# Side-chain swaps in a minibinder against a bacterial tetratricopeptide repeat protein

Target, a bacterial tetratricopeptide repeat protein: MRNAADILERAEVLEEKGNYAEAERLYKKALALKSKDVASNSSELVPYIYNLAMAQYVVDHLDDALLSFNRLLSILSTDEEHISGEIKEIRGLIADIKKEMEEGNAADLPMAAGA

Starting binder: MESERERAKLAALIRMLVRLSFMLDRAEGGEAERIVEGYSETLERIRRAMREEPDLRPKLARLYERVEAARERARARVERERRARGR

This is the structural model for those sequences.
């Protein structure tokens, strides 16, 4: 099973079974394979990037999730057929993730803040 | 620190919001009214989740605010369309 769509489907099944770390790995593979077939800003990448970003968020890979959501926004913003509502929600999610990272950093480094 | 299960519940609600907003962006005629109902249902699910998952409450409250804002935009659109049609 080697095409991007088949791998994406396998990742979705793993996610449904609660196997989120393995789902993330397969979403990465699906995106990488699809990226070989299309331009780096192709709207065909949207479902691959969105699913990867959500999986990265679930497994608490927040730096990676931010990179994935920001890449998603750059593609959506260049497609004038995509309307502002969807983009607003992705921007809001990015803001929420950044706040989660700030809260996590403060919790992880309370003594460093005192230095 | 939230478990993967807790984050997955939050992610499912986020997916509902994004899908509803995608649908609203493309809605015609009476579709916007059904989408307003979808946002209302999502808000109810978030309130239930806040009671069931206290550790997620701050994140769920922020999501609640975003869904509420999205519903208000949908309601405003429905109202503008109603006035334009004389209903």
């Amino acid at each position: 099973m080697r095409n991007a769509a088949d791998i994406l489907e396998r990742a979705e099944v793993l996610e449904e079974k609660g196997n989120y770390a393995e789902a993330e790995r397969l979403y990465k593979k699906a995106l990488a394979l699809k990226s070989k077939d299309v331009a780096s800003n192709s709207s065909e990448l949207v479902p691959y990037i969105y699913n990867l970003a959500m999986a990265q968020y679930v497994v608490d890979h927040l730096d990676d999730a931010l990179l994935s959501f920001n890449r998603l926004l750059s593609i959506l913003s260049t497609d004038e057929e995509h309307i502002s509502g969807e983009i607003k929600e992705i921007r809001g999610l990015i803001a929420d993730i950044k706040k989660e990272m700030e809260e996590g950093n403060a919790a992880d480094l309370p003594m460093a803040a005192g230095a | 620190m939230e478990s993967e299960r807790e984050r997955a519940k939050l992610a499912a609600l986020i997916r509902m919001l994004v899908r509803l907003s995608f649908m609203l962006d493309r809605a015609e005629g009476g579709e916007a009214e059904r989408i307003v109902e979808g946002y209302s249902e999502t808000l109810e699910r978030i309130r239930r989740a806040m009671r069931e998952e206290p550790d997620l409450r701050p994140k769920l409250a922020r999501l609640y605010e975003r869904v509420e804002a999205a519903r208000e935009r949908a309601r405003a659109r429905v109202e503008r369309e109603r006035r334009a049609r004389g209903r």

All structures and binding outcomes described here came from a prediction model, and none was measured.

(1) D25S/R66H had much weaker predicted binding than the starting binder, which served as the reference. In binder helix 1, D25 had hydrogen-bonded to the backbone of target G85 and E86, which serine only grazed. In helix 3, H66 still lay against target G92 but lost the arginine's hydrogen bond there and its salt bridge with target D96. Either loss could have been responsible.

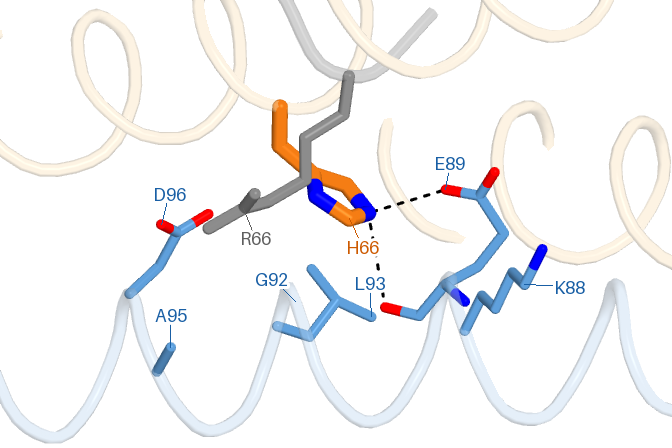
R66H near target E89, G92 and D96, with the old side chain in gray, the new one in orange and target residues in blue. Each close-up shows one of several predicted models, with close polar atoms joined by dashes; a bond that most other predictions lack is treated as absent in the text.

(2) V18T/R26N, both in helix 1, was disfavored by the calculation. V18 had packed against target Y50 and I90, whereas threonine contacted target E86 instead. R26 had only brushed that glutamate, and N26 made no lasting contact. Placing a hydroxyl beside a hydrophobic patch was a plausible cause, though it was not tested alone.

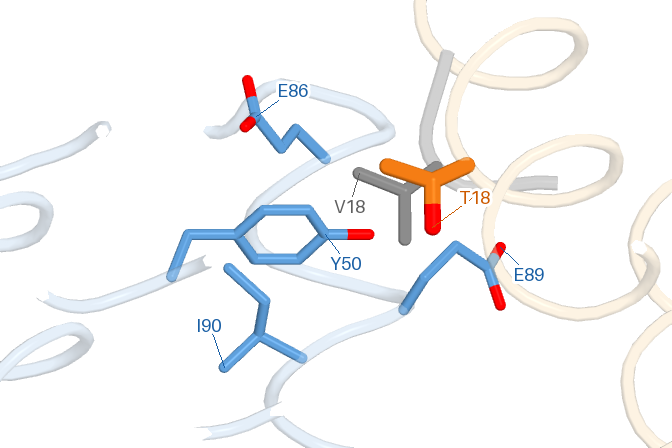
V18T with target Y50, E86, E89 and I90.

(3) K59R/R66E reduced predicted binding. In helix 3, R59 preserved the lysine's salt bridge with target E100 and added a hydrogen bond to target Y57. E66, however, gave up the salt bridge with target D96 and placed a negative charge near it and target E89. The resulting repulsion probably outweighed any gain.

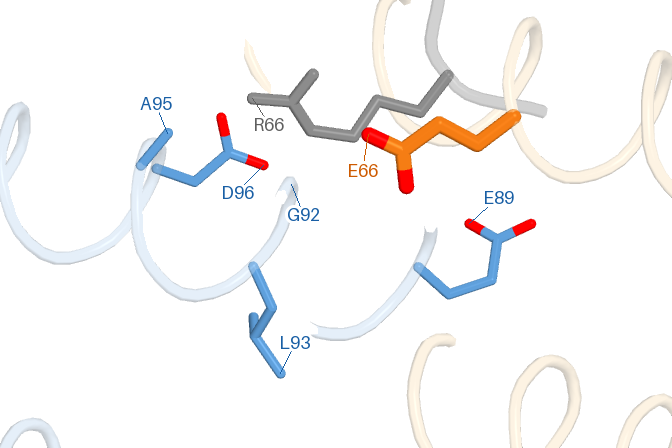
R66E with target E89, G92 and D96.

(4) E2L was superior by the score and became the reference. Neither residue at this position, in the binder's N-terminal loop, touched the target consistently. Farther away, binder R66 moved its backbone hydrogen bond from target G92 to E89 and gained a salt bridge with E89. The local contacts did not explain the improvement.

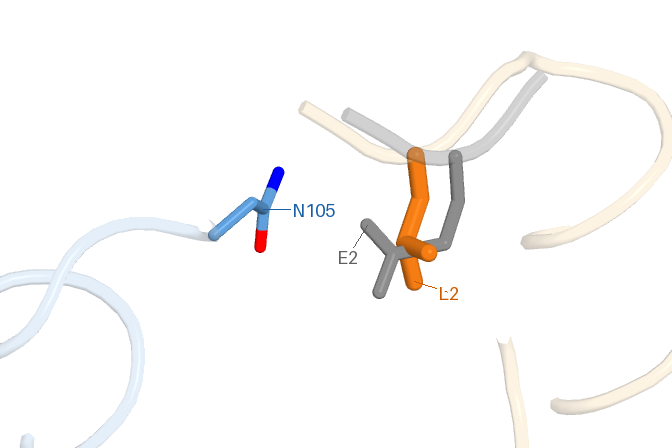
E2L with target N105.

(5) A8T/D25Q was strongly disfavored by the calculation. In helix 1, T8 rested on target Y20 as alanine had. D25 in the reference hydrogen-bonded to target S84 as well as the G85 and E86 backbone, but the longer glutamine merely packed against target H82 and I83. Binder S21 also lost contact with target G85. The missing hydrogen bonds were the likelier cause.

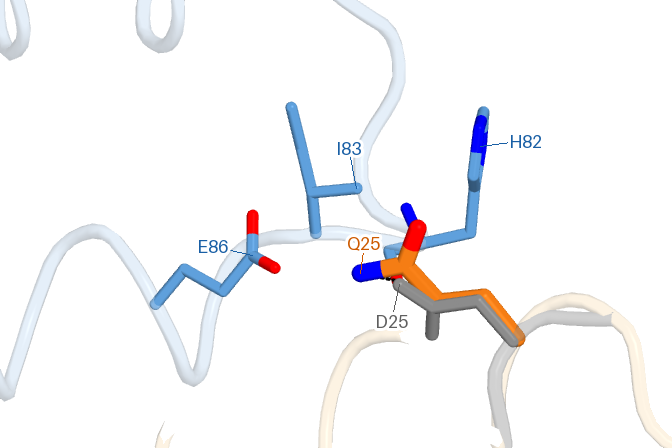
D25Q with target H82, I83 and E86, the old binder overlaid on the new pose.

(6) With A8G/D25V, predicted binding was much weaker. Glycine, which lacks a side chain and tends to destabilize helices, scarcely reached target Y20. V25 packed on target I83 and E86, but its nonpolar side chain could not replace the aspartate's hydrogen bonds. Both swaps may have contributed.

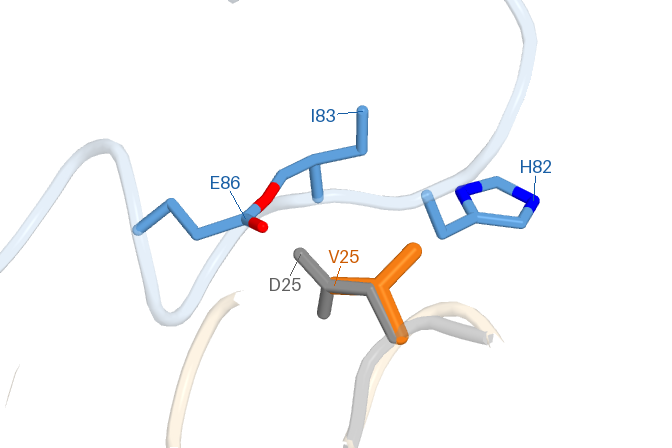
D25V with target H82, I83 and E86, the old binder overlaid on the new pose.

(7) R15F/D25E was far inferior by the score. The model could not place this mutant reliably, so its contacts could not be assessed. In the reference, R15 of helix 1 formed a salt bridge with target E15, hydrogen-bonded to target N51 and packed on target Y50 and M54. Phenylalanine could supply neither polar interaction, but its effect was inseparable from that of lengthening D25.

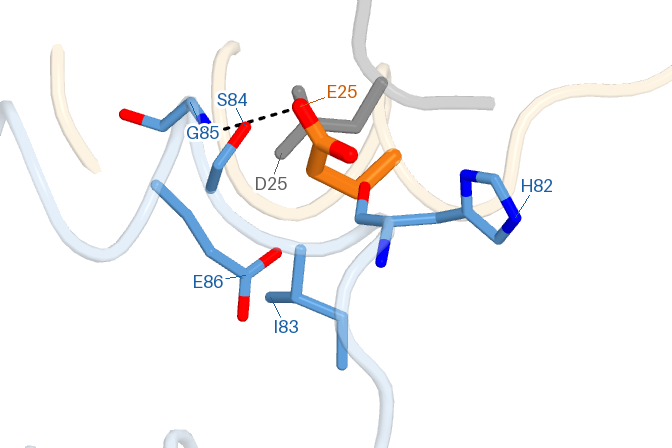
D25E with target S84, G85 and E86.

(8) L10I/R66D gave weaker predicted binding. In helix 1, I10 packed against target Y57, which leucine had only skimmed. D66 lost the arginine's salt bridges with target E89 and D96 and sat close to the like charge of D96. As in mutant 3, an acid at this position appeared poorly matched to the acidic surface opposite.

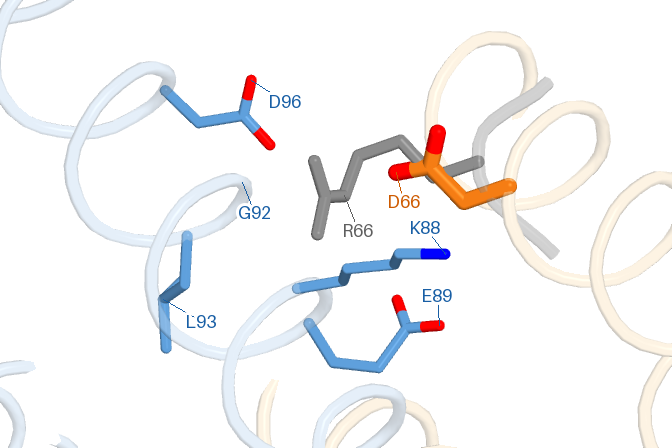
R66D with target E89, G92 and D96.

(9) The calculation disfavored E4A/D25E. Near the start of helix 1, A4 retained the glutamate's contact with target Y20 but not with target V58. E25 packed on target I83 and G85 without the aspartate's hydrogen bonds, suggesting that charge alone was insufficient and that length mattered. D25E was compatible with a defined pose here, which hinted that R15F had contributed to the result in mutant 7.

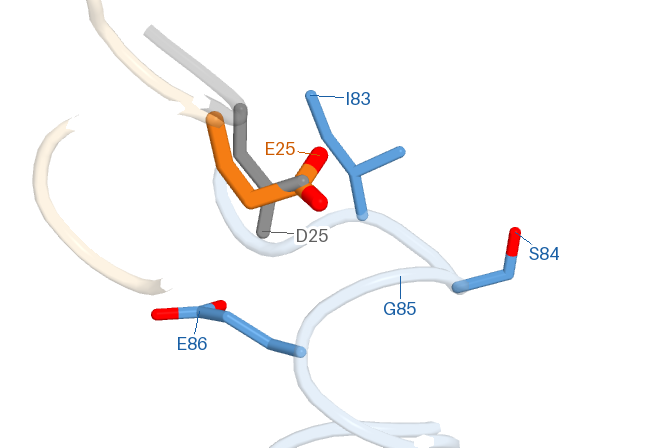
D25E with target I83, S84, G85 and E86.

(10) E4W/V18W sharply reduced predicted binding. W4 contacted target Y20 but not V58, while W18 kept the valine's packing on target Y50 and I90 and also reached V46. Nearby, binder S21 and F22 lost their contacts, and D25 lost its hydrogen bond to target S84. The bulky indole at position 18 may have pushed this end of the helix out of place.

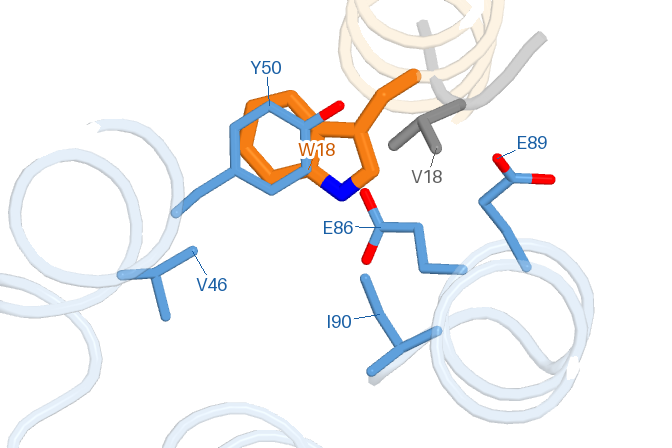
V18W with target V46, Y50 and I90.

(11) E4L/K59Y left predicted binding essentially unchanged, and the reference was retained. L4 added target V59 to the glutamate's contacts with Y20 and V58. Y59 made only glancing contact with target E100, as did the lysine in the reference. Binder R66 lost its salt bridge with target E89, and D25 its bond to target S84. Both positions seemed tolerant, although opposing effects could have canceled.

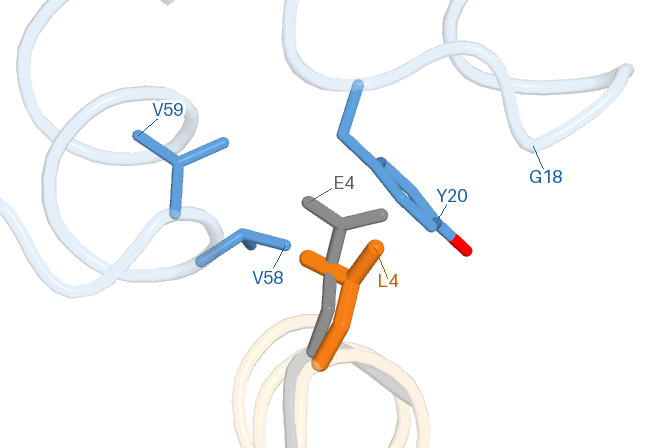
E4L with target Y20, V58 and V59.

(12) For R66M/R73Y, both in helix 3, predicted binding was much weaker. M66 packed on target G92 and L93 but could not form salt bridges with E89 and D96. Y73 lost the arginine's salt bridge with target E89 and only grazed target I83. Binder D25 also lost part of its hydrogen bonding. Uncharged side chains appeared to be poor substitutes along this acidic helix.

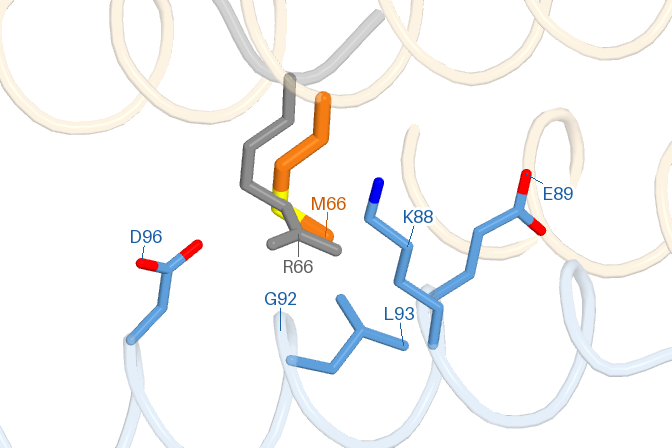
R66M with target E89, G92, L93 and D96.

(13) D25N/A70Y was markedly inferior by the score. Although similar in size to aspartate, N25 only packed on target G85 and kept none of the hydrogen bonds. In helix 3, A70 had hardly touched target E89, whereas Y70 hydrogen-bonded to target D96. The binder shifted, and its R66 lost its bonds to target E89. The lost charge, the added bulk or both could have been responsible.

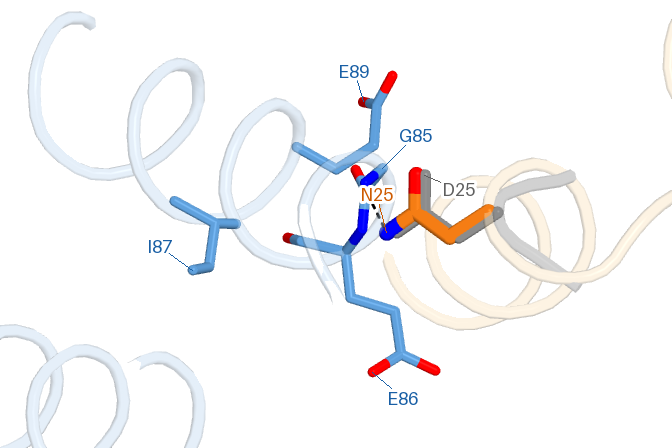
D25N with target G85, E86 and E89, the old binder overlaid on the new pose.

(14) E4Q/I14A was favored by the calculation and replaced the reference. Q4 packed on target Y20, V58 and V59, much as leucine had in mutant 11. Within helix 1, A14 kept the isoleucine's contact with target L93 but not M54. Binder R7 gained a hydrogen bond to target Y57, while R66 traded its bonds to target E89 for one to the G92 backbone. The smaller alanine may have let the helix settle better, but neither swap was isolated.

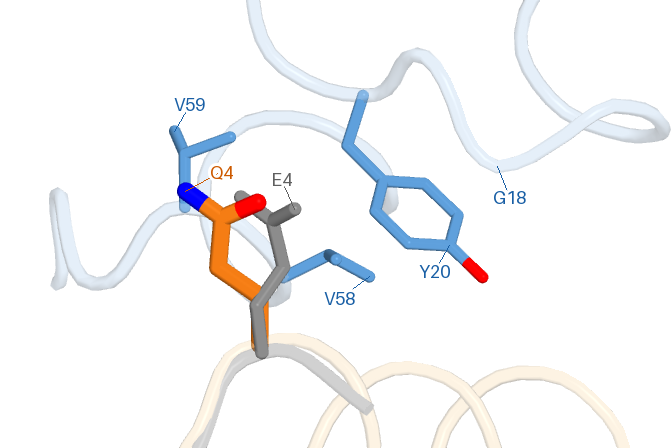
E4Q with target Y20, V58 and V59.

(15) S21V alone made predicted binding much weaker. In helix 1, serine had packed against target G85, whereas valine held no stable contact. The binder shifted, separating its A14 from target L93 and its R15 from target M54. The close approach to the glycine probably left too little room for a branched side chain.

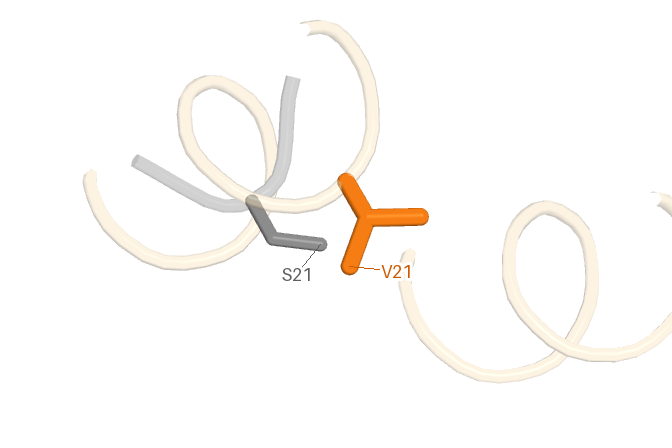
S21V, with the old binder overlaid on the new pose and no target residue near enough to draw.

(16) L17N/F22S, both in helix 1, improved predicted binding and was adopted. N17 preserved the leucine's packing on target E89 and added a hydrogen bond to it, and S22 contacted target E86 as phenylalanine had. Binder A14 lost its contact with target L93, and R66 its hydrogen bond to target G92. Polar side chains plausibly suited these glutamates better, although the individual contributions were unresolved.

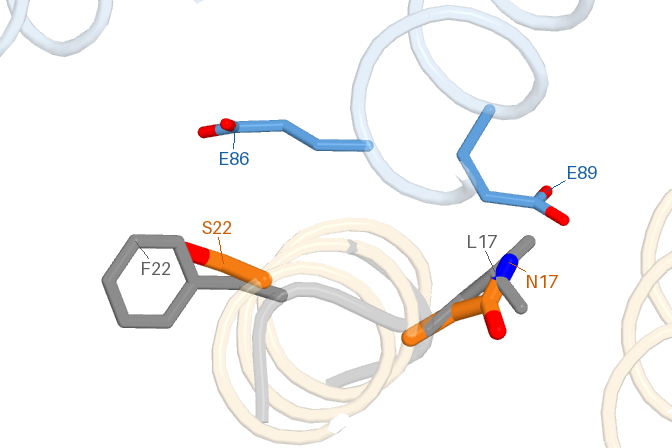
L17N and F22S with target E86 and E89.

Mutant 16 was the best design overall, carrying E2L/E4Q/I14A/L17N/F22S. Its interface was modelled with confidence, and its predicted binding was much stronger than that of the starting binder.

Final binder: MLSQRERAKLAALARMNVRLSSMLDRAEGGEAERIVEGYSETLERIRRAMREEPDLRPKLARLYERVEAARERARARVERERRARGR

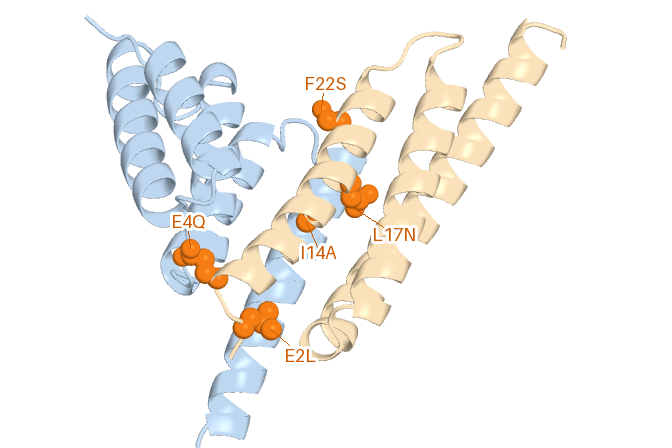
The final complex, with the target in pale blue, the binder in pale orange and side chains that differ from the start as orange spheres.

For this target, the predictions favored aspartate at binder position 25, hydrogen-bonded to target S84 and the G85 and E86 backbone, and arginine at position 66, paired with target E89 and D96. Every mutant that replaced either was disfavored, although each carried a second swap. Binder R7, R15, R62 and R73 supplied further salt bridges to target acids in the final model.

The favored packing residues were modest in size: serine at binder position 21 against target G85, valine at 18 against Y50, and alanine at 8 with glutamine at 4 against Y20. Alanine at 14 accompanied a predicted gain, as did asparagine at 17 and serine at 22, facing target E89 and E86. The predictions argued against acidic or uncharged residues at binder position 66, even conservative changes at 25, valine at 21 and, less certainly, threonine or tryptophan at 18 and phenylalanine at 15.